Designing a minibinder against a universal stress protein

An isoleucine on a long loop of the target, a universal stress protein from a Chromatiales bacterium, offers a hydrophobic handle to both helices of a 90-residue binder. From there the site runs past several prolines to a pair of histidines on the target's helices. All structures and outcomes here are computed forecasts of binding, and none comes from an experiment.

Target: MTTDIPPYKKIVVAIDFSTSSKQVAARALDIAGRNSAEITLLHAVEYLSPLAFGDELIPSPDWLLVEEQLLKQGESSLLAFAKEMGMDEATRVVPYGPPSHEIVAAAKEKSADLIIMGAHGRRGLQRLLGSTASSVINHATCDVLAVRLES

Starting binder: MSKIEKVIEELEEDIKEIIKELKRLEILVMKLNRMMNELREKGGKMSEEDRIIFRLLSRYSKKAFEKHAEVFKEYKAALRFYAELKEELQ

A model of the two together, with the target as the first chain:
């Protein structure tokens, strides 16, 4: 590896509040510190997937109220997490949508050169990437670090 | 039936079609990601045929992922418009 490789400058850190999230954040702090990089903390509020509905159902018009409440709750949770991890200075982004899409979109919008996220979500098979991580790796245009939870 | 009620009825049908397309794309993206991940797990043991398949899957997966993002934006916009029209009936 040559000394000409530039350090990371802008890191998006995706947090899903799973058991691995503190390890993901700790790894991000270490890498950002070594690189003097900016951190953006991201939590995608998961939309209710159409796969969860019956074939002829459409969401209630009241969905906008639920969306707003979920976003406010997500913002409060991410702020509390940031304070707990000593990441108060990090920019926080709480989009509403499919996590992999929102992570990829945010990295592009922020011109991130690294995405840090958990390798497994809530349903982790130890040898398989979670669906969000797999999709981010396949579709991101920057480096992706998938943090494994050690047993 | 009022003009607003007719527009709502048409929008409901449009939303149902958008939902069908989202379901199709979610399943497709999940399948393509799984296939690519299985090949990636071979690492250096990938055959030349595996590498060709991986490149083709990668190209197709990118198109499916981008289309899913586009349709999801339409879905959100349609739901917001639907809620606005329903509010105008009250």
């Amino acid at each position: 590896m040559t000394t000409d490789i530039p350090p990371y400058k802008k890191i998006v850190v995706a947090i899903d509040f799973s058991t691995s999230s503190k390890q993901v954040a700790a790894r991000a702090l270490d890498i950002a510190g070594r690189n003097s990089a900016e951190i953006t903390l991201l939590h995608a509020v998961e939309y209710l997937s159409p796969l969860a509905f019956g074939d002829e159902l459409i969401p209630s018009p009241d969905w906008l109220l639920v969306e707003e409440q979920l976003l406010k709750q997500g913002e409060s949770s991410l702020l509390a997490f940031a304070k707990e991890m000593g990441m108060d200075e990090a920019t926080r982004v709480v989009p509403y949508g499919p996590p992999s899409h929102e992570i990829v979109a945010a990295a592009k919008e922020k011109s991130a050169d690294l995405i840090i996220m958990g390798a497994h979500g809530r349903r982790g098979l130890q040898r398989l990437l979670g669906s969000t991580a797999s999709s981010v790796i396949n579709h991101a245009t920057c480096d992706v670090l998938a943090v494994r939870l050690e047993s | 039936m009022s003009k607003i009620e007719k527009v709502i009825e048409e929008l409901e049908e449009d939303i149902k079609e958008i939902i069908k397309e989202l379901k199709r794309l979610e399943i497709l993206v999940m399948k393509l990601n799984r296939m690519m991940n299985e090949l990636r797990e071979k690492g250096g043991k990938m055959s030349e045929e595996d590498r060709i398949i991986f490149r083709l899957l990668s190209r197709y997966s990118k198109k499916a992922f981008e289309k899913h993002a586009e349709v999801f934006k339409e879905y959100k916009a349609a739901l917001r418009f639907y809620a606005e029209l329903k509010e105008e009936l009250q």

Each trial changes the binder and is compared with the baseline, the best design so far.

Trial 1. What follows from A to G at position 69 and Y to Q at position 82, both in the second helix? Prediction: the design ranks worse. Position 69 only grazes target H101 either way. Binder Y82 rests against target I58 and P61, whereas glutamine finds no lasting partner, and the first helix also lets go of I58. The missing ring is a plausible cause, though glycine may also loosen the helix.

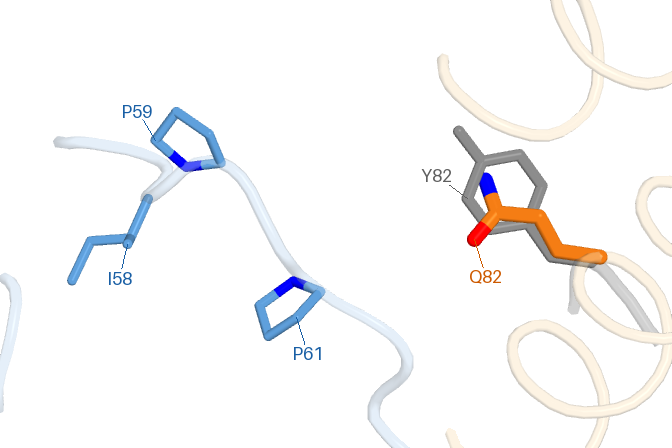
Y to Q at position 82 near target I58, P59 and P61, with the old side chain gray, the new one orange and target residues blue. Here and below, any dashes link polar atoms that lie close in one sampled model; the text goes by what most predictions agree on, which may be fewer bonds.

Trial 2. How does the binder fare with N to E at position 33, in the first helix, and H to Y at position 68, in the second? Prediction: it ranks about the same. Glutamate keeps the hydrogen bond to target S135 and trades the one to N138 for H139. Tyrosine lies against target P98 and H101 but loses the hydrogen bond to H101. Gains and losses may cancel.

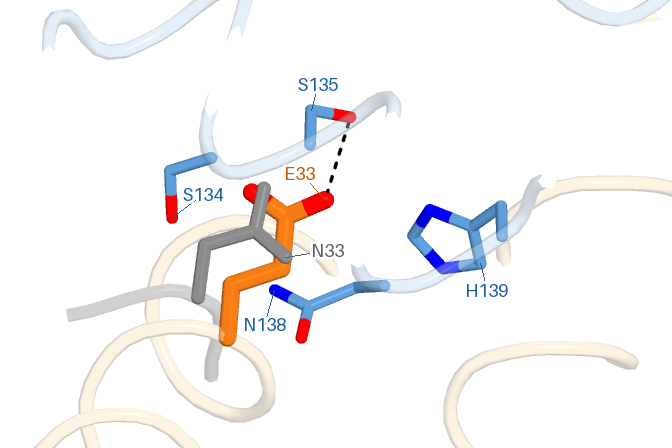
N to E at position 33, with target S134, S135, N138 and H139.

Trial 3. What about F to M at position 65 and Y to F at position 82? Prediction: far worse in rank, with no reliable placement on the target. In the baseline, binder F65 nestles among target S100, H101, V104 and H139. Flexible methionine may fill that space poorly, but position 82 also loses its hydroxyl, so the cause is uncertain.

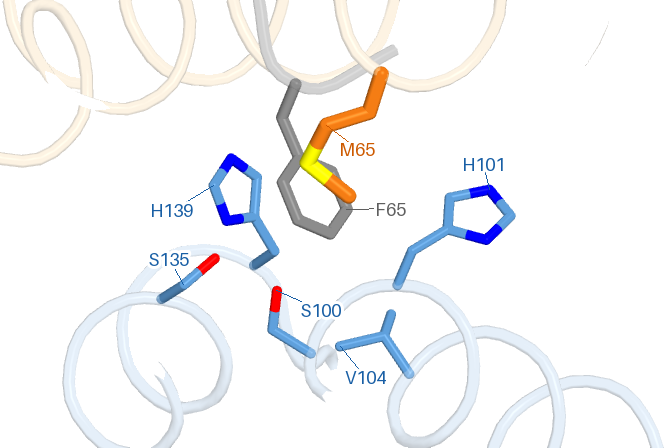
F to M at position 65, with target S100, H101, V104, S135 and H139.

Trial 4. What happens with F to S at position 65 and A to L at position 69? Prediction: this pair ranks far worse, and its binding arrangement is unresolved. Small, polar serine cannot cover target V104 and the histidines as a ring does. Leucine, one helical turn away, might also crowd target H101.

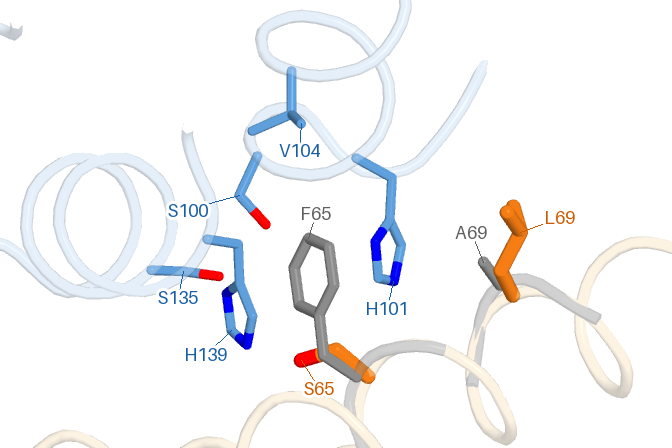
F to S at position 65 and A to L at position 69, with target S100, H101, V104, S135 and H139.

Trial 5. Where do K to A at position 23 and F to A at position 65 leave the design? Prediction: it ranks far worse and cannot be placed with confidence. Binder K23, in the first helix, lays its carbon chain along target P50 and L51, hydrogen-bonds to the F53 backbone and forms a salt bridge with D55. Alanine offers neither that reach and charge nor the surface of binder F65, so either change could be responsible.

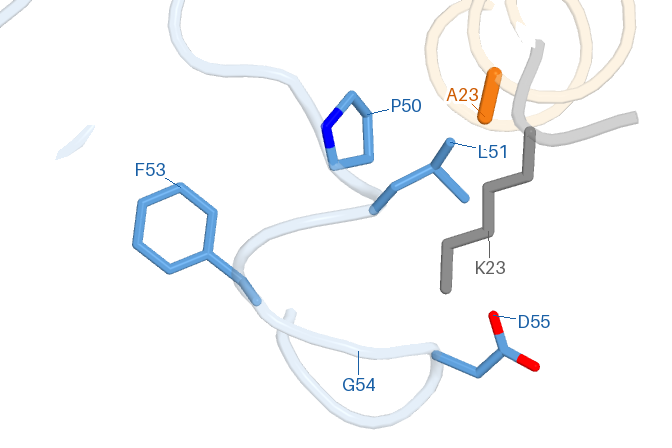
K to A at position 23, with target P50, L51, F53, G54 and D55.

Trial 6. What is the effect of H to E at position 68 and F to W at position 72? Prediction: the design ranks better and becomes the baseline. Glutamate preserves the hydrogen bond to target H101. Tryptophan stays against target G97 and P98 and reaches P50 in place of Y47, while binder E26 loses its hydrogen bond to Y47. A broader ring may suit this proline-rich surface, and a carboxylate may suit the histidine, but their shares cannot be separated.

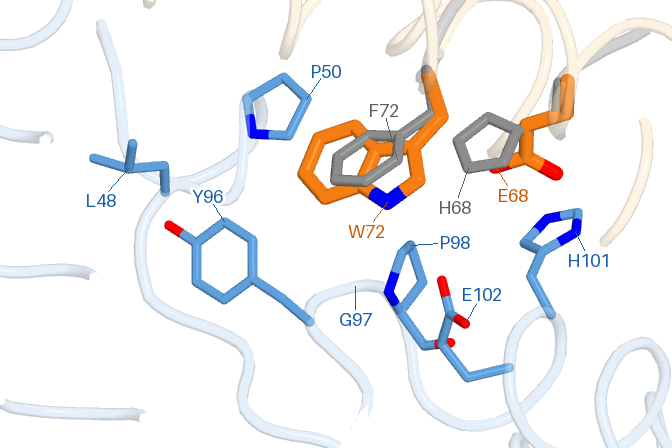
F to W at position 72 and H to E at position 68, with target L48, P50, Y96, G97, P98, H101 and E102.

Trial 7. How do L to F at position 79 and Y to Q at position 82 compare? Prediction: they rank far worse. Phenylalanine leaves target P59 for S49, S60 and W63, and glutamine gives up I58 and P61. Binder K23 also loses its bond to the target F53 backbone, suggesting that the disturbance spreads along the loop.

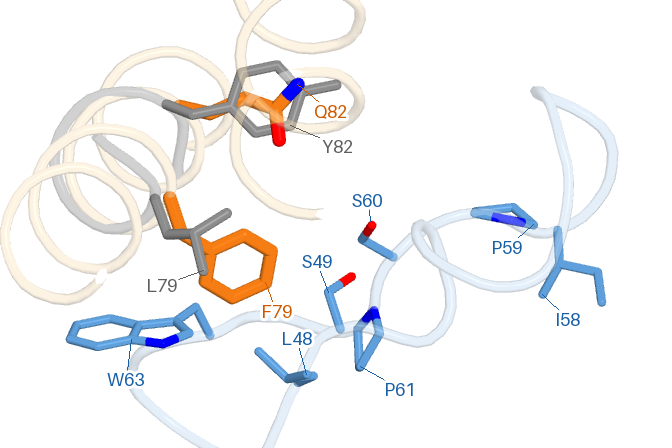
L to F at position 79 and Y to Q at position 82, with target L48, S49, I58, P59, S60, P61 and W63.

Trial 8. What comes of L to V at position 22 and K to L at position 23? Prediction: the ranking is far worse. The shorter valine no longer holds target P50. Leucine keeps target L51 but has no amino group for the F53 backbone or D55. The binder shifts and its first helix leaves target I58, suggesting that these neighbours help hold it in register.

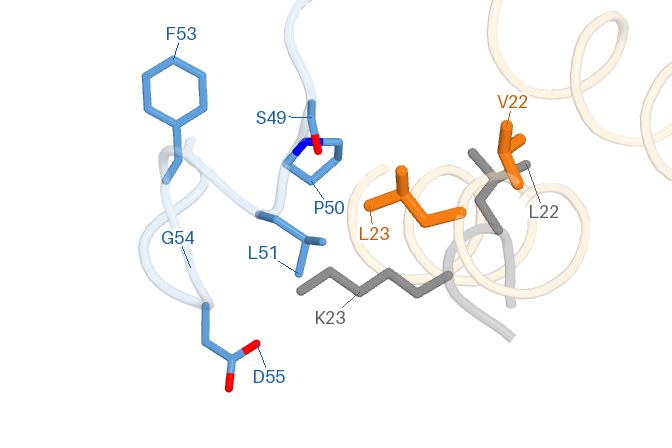
K to L at position 23 and L to V at position 22, with target S49, P50, L51, F53, G54 and D55.

Trial 9. What if the changes are F to L at position 65 and W to F at position 72? Prediction: the binder ranks far worse, with no trustworthy docking. The starting design docks with F72, so suspicion falls mainly on leucine, which is hydrophobic but has no flat face for target H101 and H139.

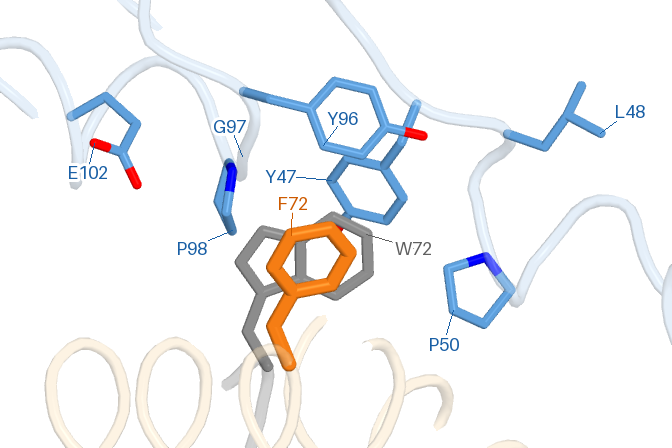
W to F at position 72, with target Y47, L48, P50, Y96, G97, P98 and E102.

Trial 10. What results from N to D at position 37, in the first helix, and S to G at position 61, in the second? Prediction: a design that ranks better, and both changes carry forward. Aspartate keeps the hydrogen bond to target S134 and adds one to N138. Glycine surrenders serine's bond to target H139, but binder N33 now bonds to that histidine. The reorganized polar network may explain the gain, though neither change is tested alone.

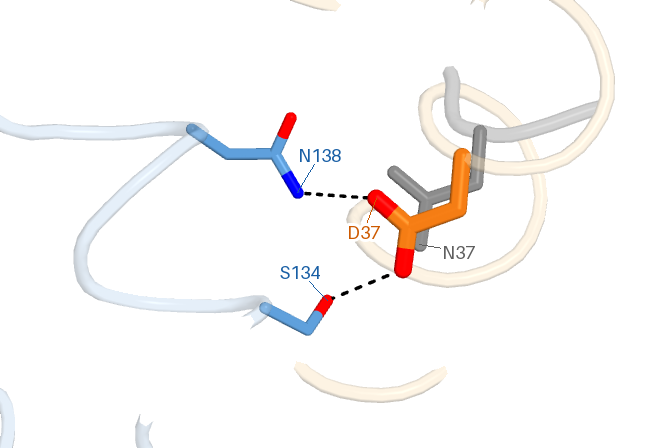
N to D at position 37, with target S134 and N138.

Trial 11. How does M to R at position 36 with Y to Q at position 82 perform? Prediction: it ranks worse. Arginine stays against target N138 and adds a hydrogen bond to H139, while binder N33 loses its bond to N138. Glutamine merely brushes target I58, P59 and P61, apparently a poor substitute for a ring on this nonpolar stretch.

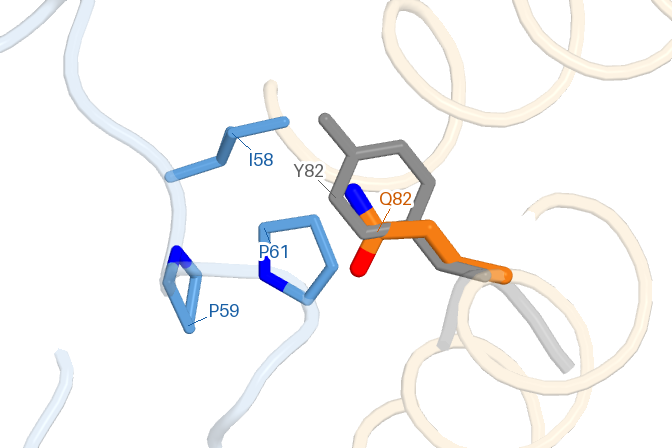
Y to Q at position 82, with target I58, P59 and P61.

Trial 12. And M to R at position 36 with A to G at position 69? Prediction: the rank is essentially unchanged. Arginine again gains target H139 as binder N33 loses its bond to N138, and position 69 remains at the fringe of target H101. This points to position 82 as the likelier liability in trials 1 and 11.

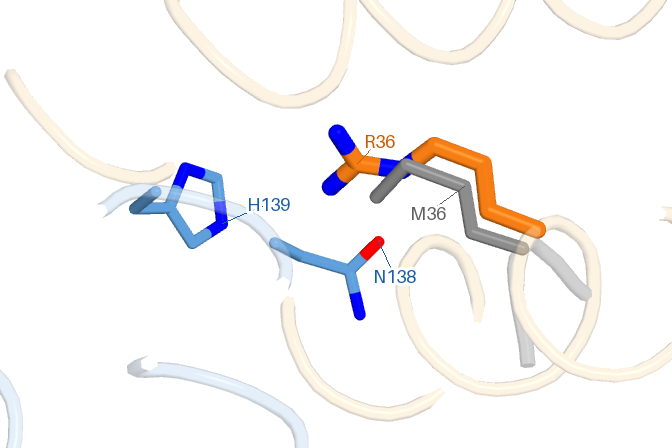
M to R at position 36, with target N138 and H139.

Trial 13. What do L to F at position 79 and Y to Q at position 82 do on the present baseline? Prediction: the pair ranks worse. Leucine touches target P59 and W63, with its backbone hydrogen-bonded to W63. Phenylalanine meets Y47 and W63 but loses P59 and that bond. Glutamine has no stable contact and the first helix slips off target I58, so the grip on the loop appears weakened.

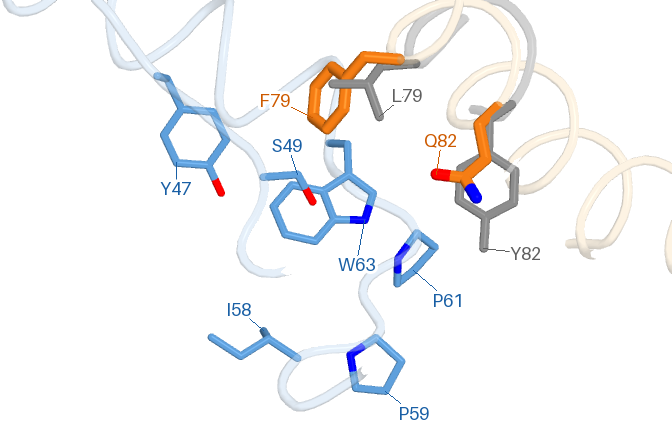
L to F at position 79 and Y to Q at position 82, with target Y47, S49, I58, P59, P61 and W63.

Trial 14. What is the outcome of R to I at position 40 and F to L at position 65? Prediction: it ranks far worse, and no dependable complex emerges. Isoleucine cannot make arginine's hydrogen bond to target N138. Still, every replacement of binder F65 has ended this way whatever accompanies it, which implicates the lost ring.

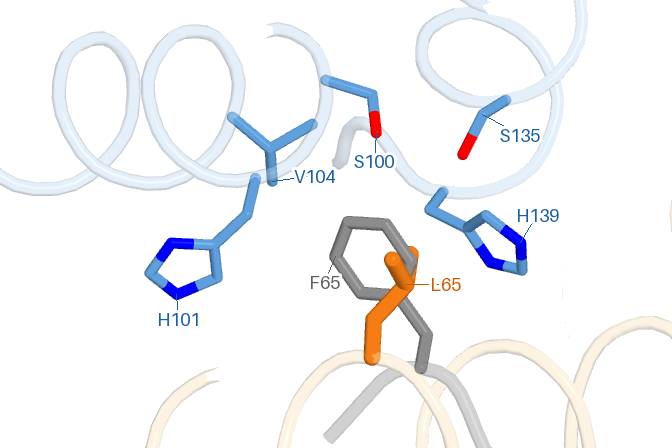
F to L at position 65, with target S100, H101, V104, S135 and H139.

Trial 15. What follows from M to R at position 36 and K to M at position 76? Prediction: the design ranks level with the baseline. Arginine hydrogen-bonds to target N138 and H139, while binder N33 again loses its bond to N138. Methionine gives up lysine's bond to the target Y96 backbone but lies against both W63 and Y96. Nonpolar contact may compensate for the lost bond.

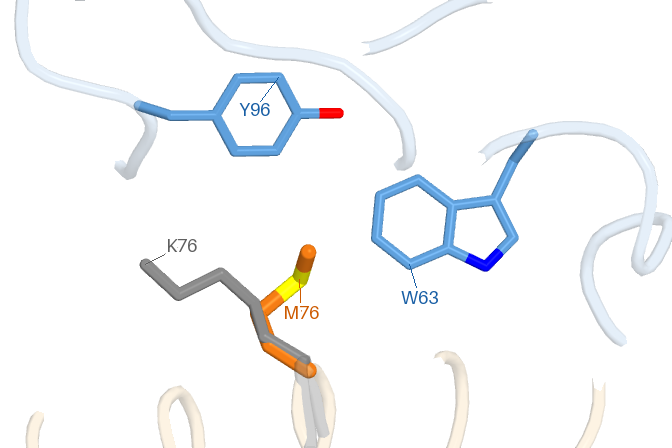
K to M at position 76, with target W63 and Y96.

Trial 16. How does the binder respond to L to K at position 79 and K to I at position 86? Prediction: it ranks worse. Isoleucine keeps the contact with target P61. The new lysine forms a salt bridge with target E67 and a hydrogen bond to Y96 but leaves P59, and the first helix loses I58. The added polar contacts seemingly do not repay the lost hydrophobic ones.

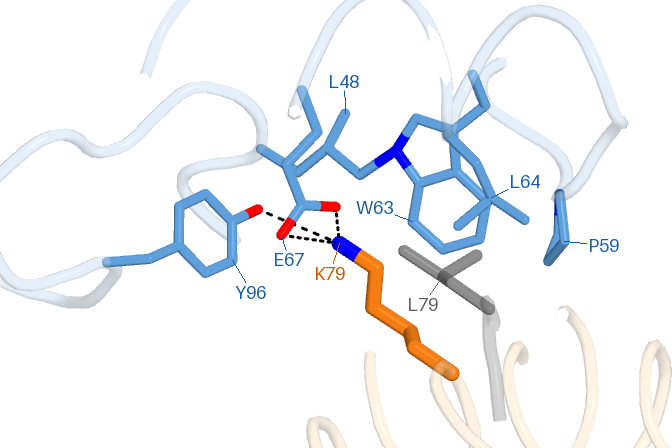
L to K at position 79, with target L48, P59, W63, L64, E67 and Y96.

Trial 17. What about I to T at position 19 and Y to H at position 82? Prediction: the result ranks far worse. Binder I19 and Y82 both press on target I58, from different helices. Threonine only skims target P50, and histidine hardly reaches I58. Both are smaller and more polar, which probably leaves the target's isoleucine poorly covered.

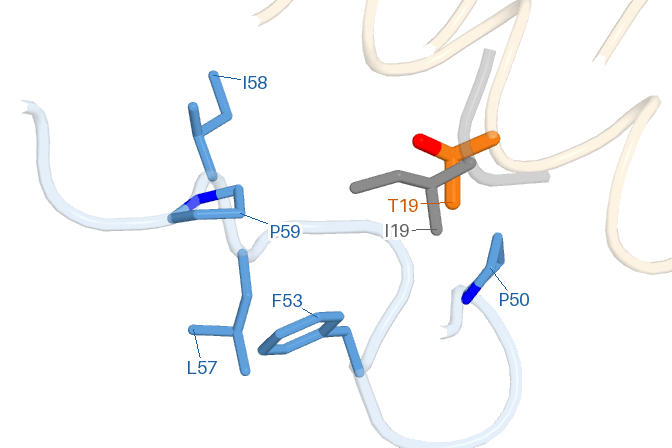
I to T at position 19, with target P50, F53, L57, I58 and P59.

Trial 18. What happens with I to M at position 15 and K to R at position 23? Prediction: these changes rank worse. Methionine still meets target I58. Arginine keeps target L51, the F53 backbone bond and the D55 salt bridge, but bonds to the P50 backbone instead of resting on its ring. Binder Y75 also loses target P50. With so much preserved, the contacts do not clearly explain the drop.

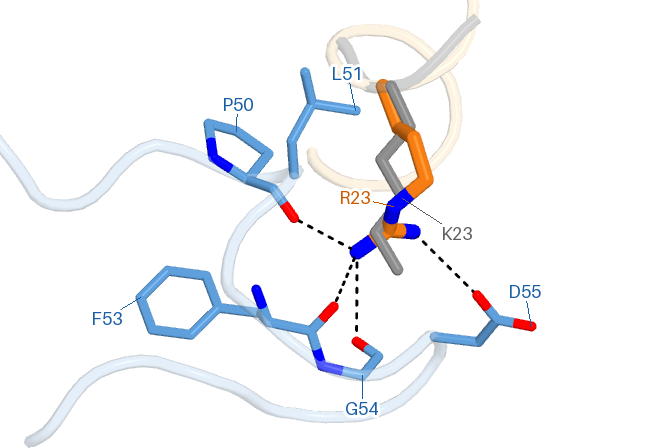
K to R at position 23, with target P50, L51, F53, G54 and D55.

The best design is that of trial 10, carrying N to D at position 37, S to G at position 61, H to E at position 68 and F to W at position 72. It ranks far better than the start, and its interface is predicted with confidence.

Final binder: MSKIEKVIEELEEDIKEIIKELKRLEILVMKLNRMMDELREKGGKMSEEDRIIFRLLSRYGKKAFEKEAEVWKEYKAALRFYAELKEELQ

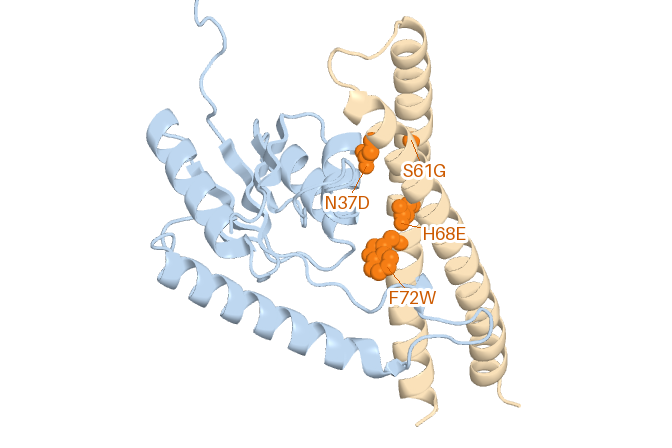
The final complex, with the target pale blue, the binder pale orange and side chains that differ from the start as orange spheres.

Because the changes come in pairs, preferences at single positions are inferences. The predictions favor phenylalanine at binder position 65, against target H101, V104 and H139, and tryptophan at 72 across target P50, G97 and P98, together with glutamate at 68 for H101. Along the target loop they favor hydrophobic cover for I58, P59 and P61 from binder I15, I19, L79 and Y82, with binder L22 on target P50 and binder K23 reaching the target's F53 backbone and D55. Target S134, S135, N138 and H139 suit hydrogen-bonding partners, supplied by binder N33, D37 and R40, with glycine at 61 nearby. Positions 36, 69 and 76 appear to have some latitude.

The predictions argue against a non-aromatic residue at 65, smaller polar residues at 19 and 82, phenylalanine or lysine at 79, and replacing the lysine at 23. Extra polar contacts are not expected to help when they cost the hydrophobic grip on the target loop.